# Mutating a minibinder against the amidase AmpD

The target is 1,6-anhydro-N-acetylmuramyl-L-alanine amidase AmpD from Hydrocoleum sp. CS-953, possibly a single domain of it.

Target sequence: MFSPNFEPRPGGPSDVTSIIFHHTGSDNGDGTISWFQNPNSRVSAHYVVDRDAQITNMVDTNDRAWHAGISELNGRSNVNDFSIGIEIVNPDGNWSPYTEAQYQSLEWLTQDLLNKYPSITHITGHEDVALPKGRKSDPGDLFDWNRIREAAYGANPNVFPVVGAV

Starting binder: MNRPGEDFEIGRPFTLSNGILVMVFYYRDGSIEVYSKDPNFTITEKTLKEILAVAEELKERAER

Folding the sequences together gives this model.
Amino acid sequence: MFSPNFEPRPGGPSDVTSIIFHHTGSDNGDGTISWFQNPNSRVSAHYVVDRDAQITNMVDTNDRAWHAGISELNGRSNVNDFSIGIEIVNPDGNWSPYTEAQYQSLEWLTQDLLNKYPSITHITGHEDVALPKGRKSDPGDLFDWNRIREAAYGANPNVFPVVGAV
Amino acid sequence: MNRPGEDFEIGRPFTLSNGILVMVFYYRDGSIEVYSKDPNFTITEKTLKEILAVAEELKERAER
């Protein structure tokens, strides 16, 4: 189920300092996966988390996926270069709730990624990194950052990423 | 925890009939892994059958 829409990270395979959560804008997870598999789309993410919480890995986490667009985080441009992109299947996280099953998958995935990449310092949303400010609104107001924060702090007691809006 | 240096292709959460939450993964090499954080997690004949059914479903989705 791999996407062809990826390239090597310019800072090397372990240059991973952030996790970026997205919502897909639809309730069609299979459609999102097919779109990322289409080489003409020129977009991808590392993971898709469907409504039933199925996690699909589409791009190797050592590689650059194409998920953030024009972006900046903590003074560094081109957030794709140093991030993991996670697309959560949801029509709009500003009015559509995420499912309990989705949070279970996201908690596990957050812990797994923090153990794999102890260099991760930030876990935030597409809306927080996208430029210009306001260009994106995902993962939206209904996304429960406390679930992610609790998972992150339980994963590795020596890793304390900033979790949530930046 | 997944195996170091290897990525699963597809995975999902599943709540066993005894109420214990597990994560089931299918890897690109064809292997299957099951994880639970629950300290009471054990495998019985019944829960093993449930896990195997989930793993077969994941394998079928991965192999299209």
């Amino acid at each position: 189920m791999f996407s062809p829409n990826f390239e090597p990270r310019p800072g090397g395979p372990s240059d991973v300092t952030s996790i970026i959560f997205h919502h897909t804008g639809s309730d069609n997870g299979d459609g999102t996966i097919s779109w990322f598999q289409n080489p003409n789309s020129r977009v991808s993410a590392h993971y898709v988390v469907d409504r039933d919480a199925q996690i699909t890995n589409m791009v190797d986490t050592n590689d650059r996926a194409w998920h953030a667009g024009i972006s900046e985080l903590n003074g560094r441009s081109n957030v794709n270069d140093f991030s993991i992109g996670i697309e959560i299947v949801n029509p709009d996280g500003n009015w559509s709730p995420y499912t309990e099953a989705q949070y279970q998958s996201l908690e596990w995935l957050t812990q797994d990624l923090l153990n794999k990449y102890p260099s991760i310092t930030h876990i935030t949303g597409h809306e927080d990194v996208a430029l210009p400010k306001g260009r994106k609104s995902d993962p939206g107001d209904l996304f429960d950052w406390n679930r992610i924060r609790e998972a992150a702090y339980g994963a590795n007691p020596n890793v304390f990423p900033v979790v949530g809006a930046v | 925890m997944n195996r170091p240096g290897e990525d699963f292709e597809i995975g999902r959460p599943f709540t066993l009939s005894n109420g214990i939450l597990v994560m089931v993964f299918y890897y690109r090499d064809g292997s299957i892994e099951v994880y639970s954080k629950d300290p009471n997690f054990t495998i019985t004949e019944k829960t093993l059958k449930e896990i195997l059914a989930v793993a077969e479903e994941l394998k079928e989705r991965a192999e299209r």

All structures and outcomes here are computed predictions, with no binding measurements behind them.

## 1. E9L, A62W

Binder E9, on the first strand, hydrogen-bonds to the backbone of target M1 and pairs backbone to backbone with target N57. Binder A62, in the helix, has no lasting contact.

The mutant is predicted to be beneficial and becomes the running best. L9 keeps the pairing and meets target F2, while W62 covers target M1, F2 and T56. Together they probably bury this nonpolar patch, outweighing contacts lost by binder M1, N2 and R28.

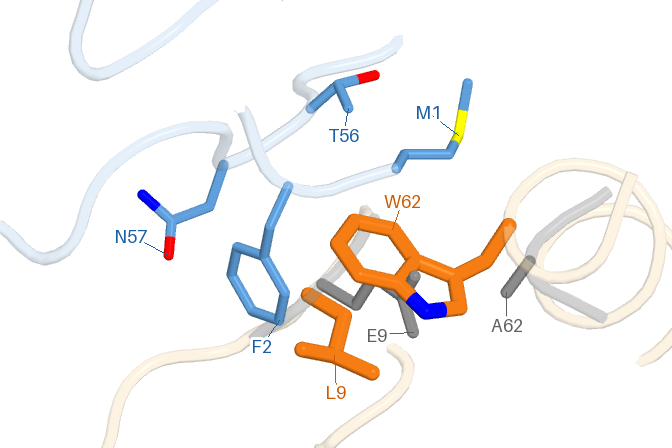
E9L and A62W beside target M1, F2, T56 and N57, with old side chains gray, new ones orange and target residues blue. The close-ups each come from a single predicted structure, whose polar contacts are dashed; some don't hold up in repeat predictions, and the text doesn't count them.

## 2. D7H, M23A

Binder loop residue D7 forms a salt bridge with target K116 but lies near the like-charged target D60. Binder M23, on the second strand, rests against target W108.

The predicted effect is strongly negative, and no reliable pose emerges. Losing either the salt bridge or methionine's cover of the tryptophan could be responsible.

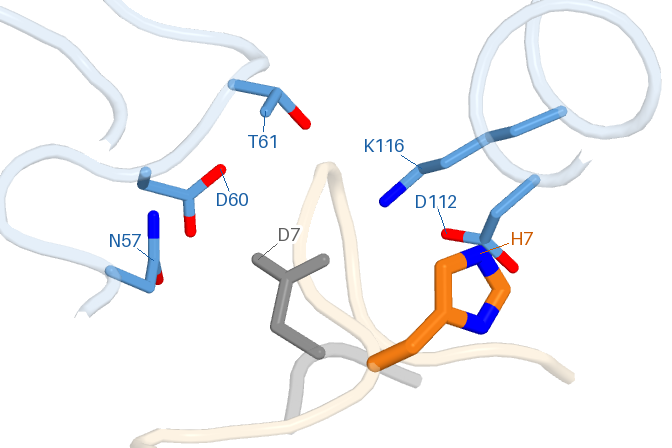
D7H with target N57, D60, T61, D112 and K116.

## 3. P4R, G5K

Binder P4 and G5 sit in the opening loop, neither in sustained contact with the target.

The pair is predicted to be beneficial and is carried forward. R4 and K5 form no stable contacts either, so the contacts leave the gain unexplained.

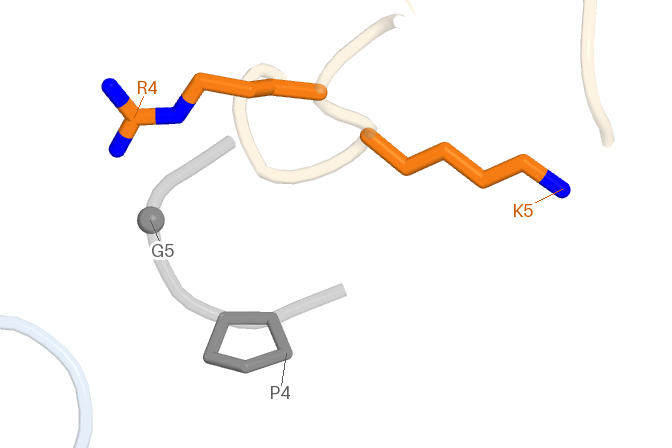
P4R and G5K, with the old binder overlaid on the new pose and no target residue close enough to draw.

## 4. L9E, R28N

Binder L9 and the loop residue R28 both lean on target F2, and L9 also pairs with target N57.

This mutant is predicted to be strongly deleterious. E9 retains the backbone pairing, but neither new residue reaches F2, and binder W62 loses target T56. Stripping cover from the aromatic ring is the likely cost.

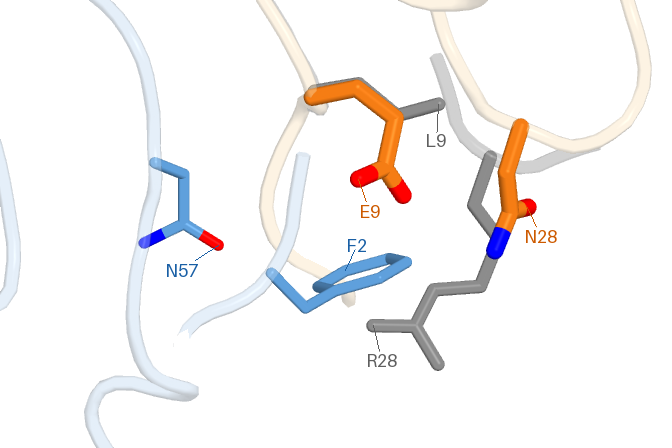
L9E and R28N with target F2 and N57.

## 5. L9V, R61V

Binder L9 touches target F2. In the binder's helix, R61 forms salt bridges with target D30 and D52 and a hydrogen bond with target Q54.

The predicted effect is large and negative. V9 keeps its backbone pairing but misses F2, V61 only grazes target M1 and Q54, and binder W62 leaves target T56. A new hydrogen bond from binder D7 to target T61 apparently cannot offset the lost packing and charge pairs.

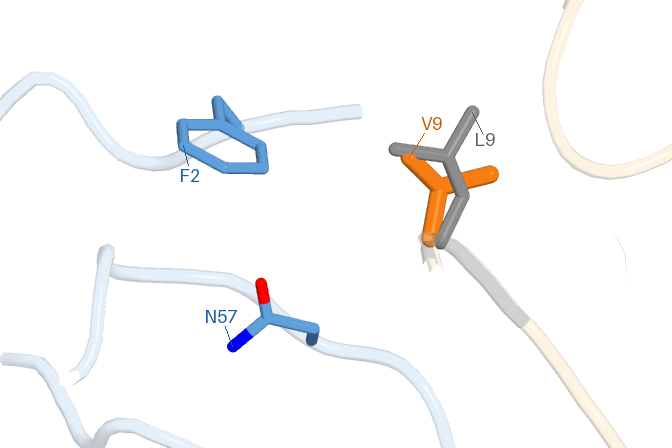
L9V with target F2 and N57.

## 6. I10M, W62M

Binder I10, on the first strand, lies against target Q54, while binder W62 spans target M1, F2 and T56.

The combination is predicted to be strongly deleterious. Both methionines contact only target M1, and binder F8 loses target L109, although binder L58 and R61 gain contacts. A flexible chain probably substitutes poorly for the broad indole ring.

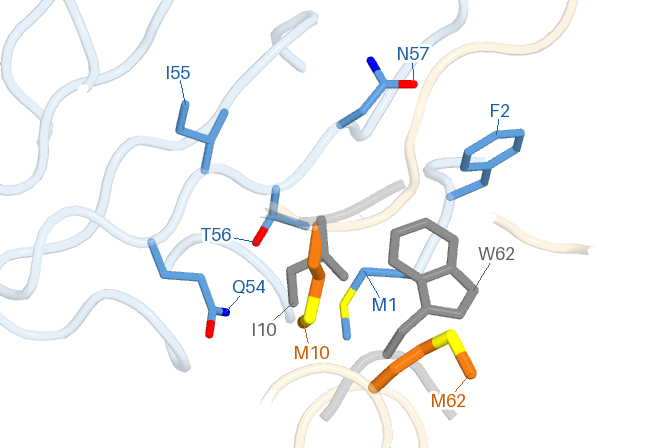
I10M and W62M with target M1, F2, Q54, I55, T56 and N57.

## 7. L9F, M23V

Binder L9 contacts target F2 and N57, and binder M23 contacts target W108.

The predicted effect is sharply negative, leaving no trustworthy pose. Both mutants that shorten M23 end this way, hinting that its reach matters, though crowding by F9 could also contribute.

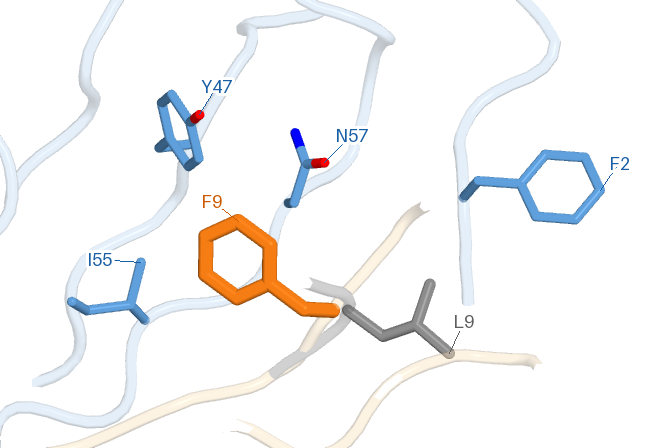
L9F with target F2, Y47, I55 and N57.

## 8. P13A, R61V

Binder P13, on the first strand, sits against target A53. Binder R61 engages target D30, D52 and Q54.

The mutant is predicted to be deleterious. A13 merely brushes target A53, Q104 and S105, and V61 again loses the polar contacts while binder D7 gains target T61. The penalty is smaller than in mutant 5, which shares R61V, suggesting that L9V costs more than P13A.

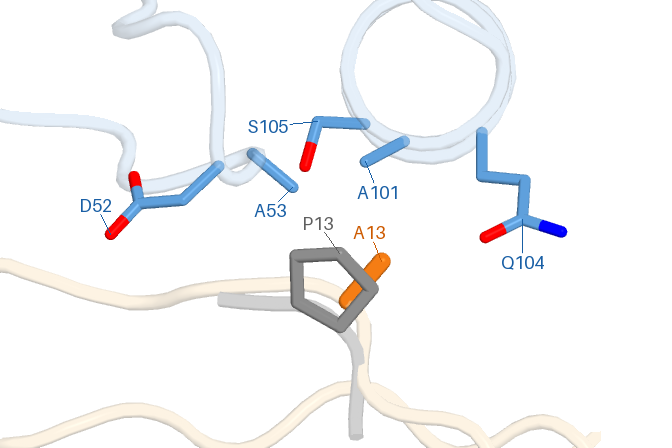
P13A with target D52, A53, A101, Q104 and S105.

## 9. D7N, F14Y, F25V

In the running best, binder D7 lies near the acidic target D60, with no salt bridge to target K116. Binder F14 has no persistent contact, and binder F25, on the second strand, meets target W108.

The predicted effect is positive, and all three mutations join the running best. N7 nestles against target N57 and T61, hydrogen-bonding to T61's side chain and backbone. V25 still touches W108, Y14 stays free of the target, and binder P13 gains target Q104. Replacing charge repulsion with hydrogen bonds is a plausible reason, but no mutation is isolated.

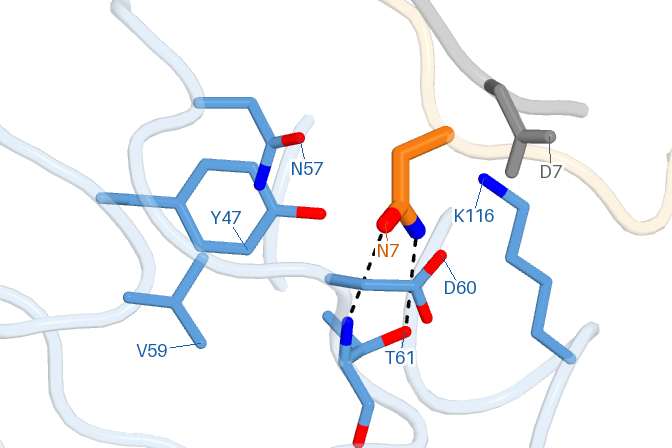
D7N with target Y47, N57, V59, D60, T61 and K116.

## 10. F8A, Y35F, R61P

Binder loop residue F8 fills a pocket of target Y47, I55, W108 and L109. Binder Y35, on the third strand, touches target W108, and binder R61 engages target D52 and Q54.

These changes are predicted to be strongly deleterious. A8 reaches only W108, F35 keeps its contact, and P61 makes none. The emptied pocket and lost salt bridge probably both count, and proline may disturb the helix.

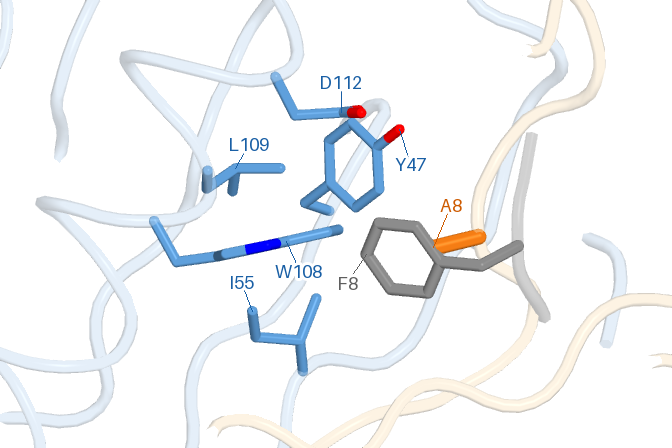
F8A with target Y47, I55, W108, L109 and D112.

## 11. E6H, F8W, L9V

Binder loop residue E6 skims target K116, binder F8 occupies the pocket, and binder L9 lies against target F2.

The predicted effect is strongly negative. H6 hydrogen-bonds to K116, and W8 and V9 keep their predecessors' partners, but binder N7 loses its hydrogen bonds to target T61 and its contact with target N57. The bulkier ring may displace the loop, though the other mutations could share the blame.

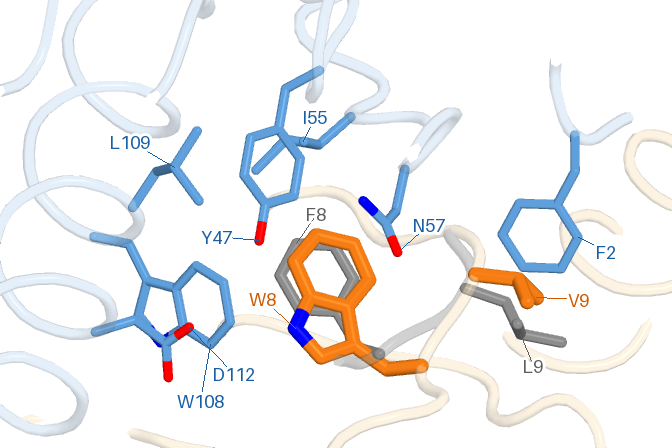
F8W and L9V with target F2, Y47, I55, N57, W108, L109 and D112.

## 12. I10S, R12H

On the binder's first strand, I10 rests on target Q54, and R12 only fringes target A53 and Q54.

The pair is predicted to be deleterious. S10 makes just a glancing contact with target I55. H12 meets Q54 and hydrogen-bonds to the backbone of target D52, and binder L58 and R61 add contacts. These gains seem not to replace isoleucine's packing and its preference for strands.

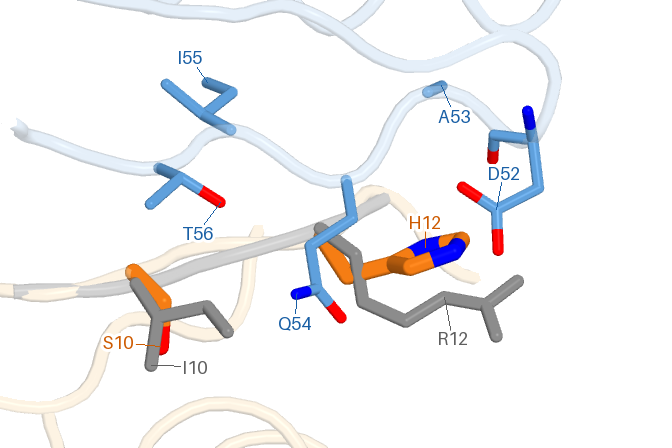
R12H and I10S with target D52, A53, Q54, I55 and T56.

## 13. G11F, R28K, L58M

Binder G11 pairs its backbone with target I55, binder R28 touches target F2, and binder L58, in the helix, has no regular partner.

A large negative effect is predicted, with no dependable pose. A ring in place of glycine may keep the paired strands apart, although the other mutations cannot be excluded.

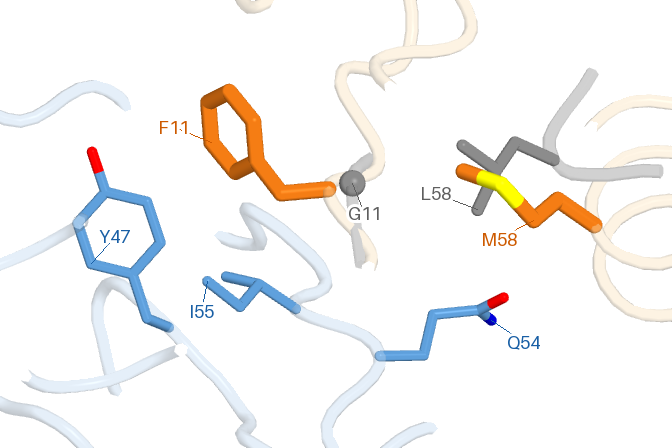
G11F and L58M with target Y47, Q54 and I55.

## 14. R4K, W62A

Binder R4 is in marginal contact with target K116, and binder W62 covers target M1, F2 and T56.

This mutant is predicted to be deleterious. K4 behaves like R4, whereas A62 scarcely reaches M1. Binder L9, P13 and R61 also lose target F2, Q104 and D52, respectively, suggesting that the tryptophan steadies the wider interface.

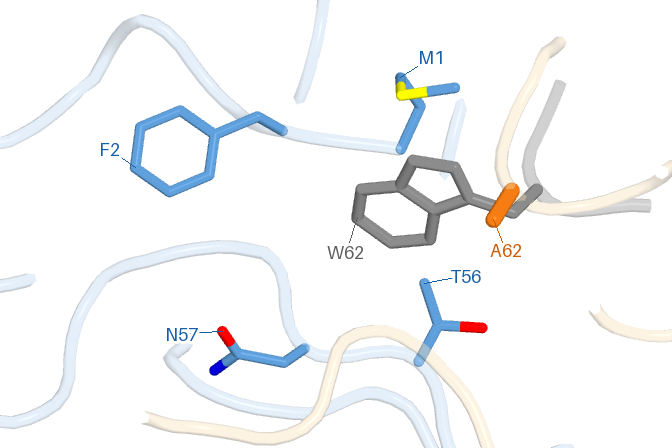
W62A with target M1, F2, T56 and N57.

## 15. R12K, R61K

Binder R12 lightly touches target A53 and Q54. Binder R61 has a salt bridge to target D52 and a hydrogen bond to Q54.

The exchange is predicted to be neutral, so the running best stands. K12 remains peripheral, and K61 lies along Q54 without either polar bond. A long, positive side chain near this acidic patch may therefore suffice.

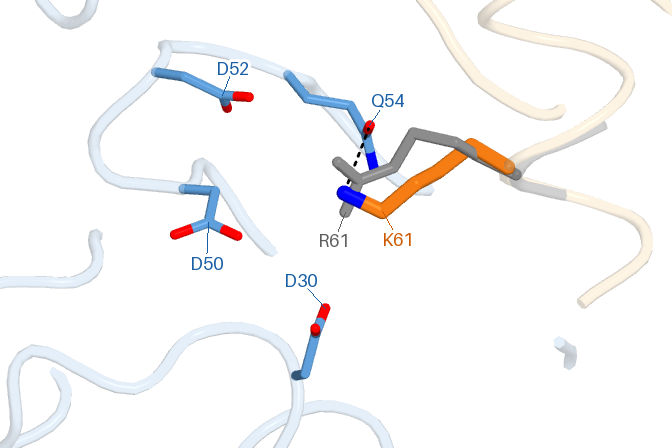
R61K with target D30, D50, D52 and Q54.

## 16. V25F, W62A

Binder V25 contacts target W108, while binder W62 lies over target M1, F2 and T56.

The predicted effect is strongly negative. F25 still meets W108, A62 hardly contacts M1, and binder P13 loses target Q104. The drop exceeds that of mutant 14, which shares W62A, hinting that valine fits position 25 better, though the contacts do not show why.

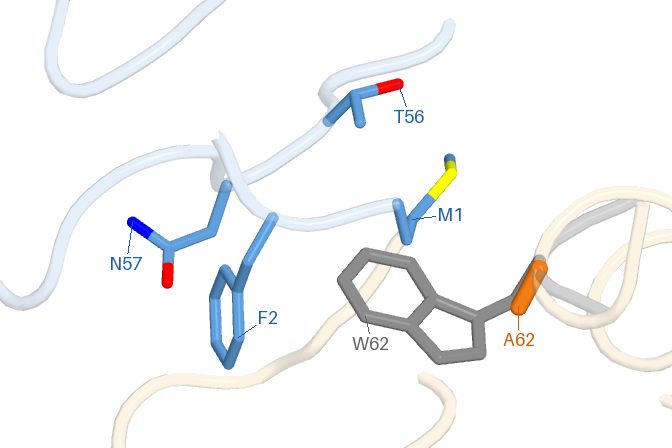
W62A with target M1, F2, T56 and N57.

## 17. N2V, G11W

Binder N2, in the opening loop, has no consistent contact. Binder G11 makes the backbone pairing with target I55.

The mutant is predicted to be strongly deleterious and yields no credible pose. As in mutant 13, a bulky ring at position 11 probably blocks the strands' close approach.

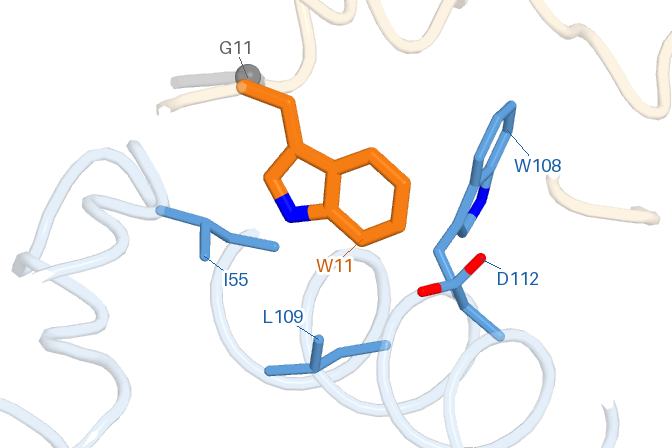
G11W with target I55, W108, L109 and D112.

## 18. F8L, R12L, Y35L

Binder F8 fills the pocket, binder R12 skirts target A53 and Q54, and binder Y35 adjoins target W108.

The predicted effect is negative. L8 keeps target Y47, I55 and W108 but misses L109, and binder P13 loses target Q104. L12 settles against target D52 and Q54, and L35 retains W108. Leucine may underfill the pocket.

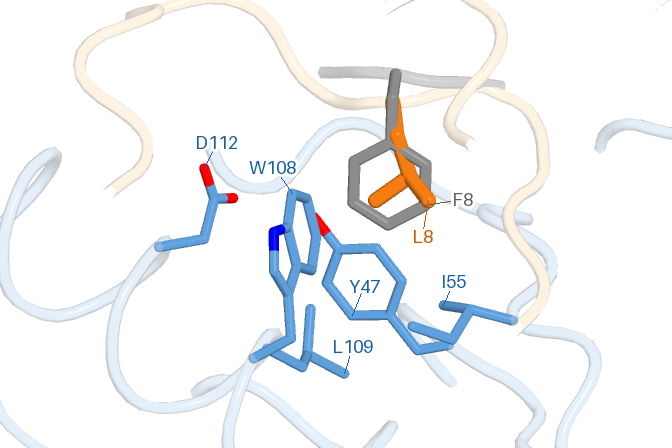
F8L with target Y47, I55, W108, L109 and D112.

## 19. K5Q, F8Y, L9M

Binder K5 grazes target K116, binder F8 sits in the pocket, and binder L9 contacts target F2 and N57.

The set is predicted to be deleterious. Q5 brushes target D60, and Y8 leaves the pocket for target F2 and N57 through D60, hydrogen-bonding to D60's backbone. M9 instead meets target Y47, I55 and W108, still paired with N57, while binder N7 loses most of its contacts. The pocket may poorly accommodate a hydroxyl, prompting this rearrangement.

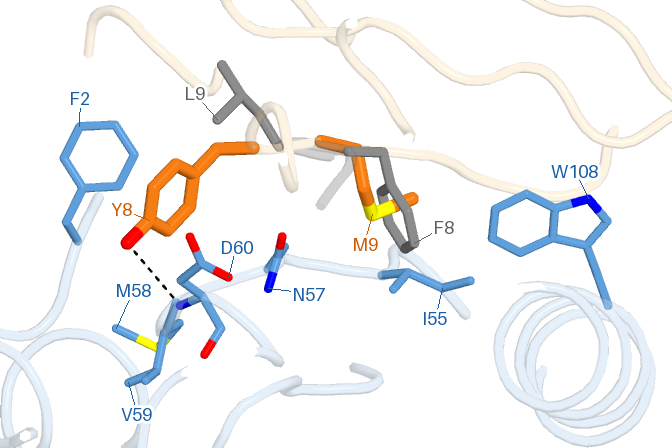
F8Y and L9M with target F2, I55, N57, M58, V59, D60 and W108, the old binder overlaid on the new pose.

## What the predictions favor

The overall best is mutant 9, carrying P4R, G5K, D7N, E9L, F14Y, F25V and A62W. It is predicted to be far better than the start, and its interface is modelled with confidence.

Final binder: MNRRKENFLIGRPYTLSNGILVMVVYYRDGSIEVYSKDPNFTITEKTLKEILAVAEELKERWER

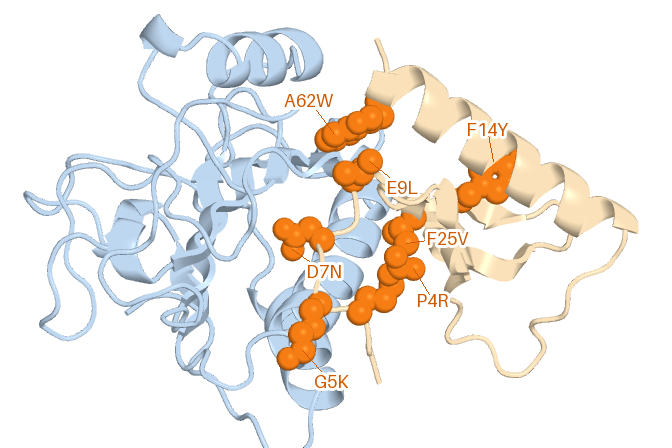
The final complex, target pale blue and binder pale orange, with side chains that differ from the start as orange spheres.

Because every mutant combines changes, individual preferences are inferences. The predictions favor a binder strand that pairs with target I55 and N57 through binder positions 11 and 9, with glycine at 11. Beside it, binder F8 fills the pocket of target Y47, I55, W108 and L109, and a neutral, hydrogen-bonding N7 suits target T61, next to the acidic D60.

On one side, the target's helix takes largely nonpolar cover: binder M23, V25 and Y35 on W108, and P13 and L21 on Q104. On the other, target M1, F2 and T56 favor a broad aromatic ring at binder position 62, with L9 and R28 also covering F2. Target Q54 and D52 are served by binder I10 and a long, positive side chain at 61, either arginine or lysine.

The predictions argue against bulk at binder position 11, shorter side chains at 23, 61 or 62, and departures from phenylalanine at 8 or leucine at 9.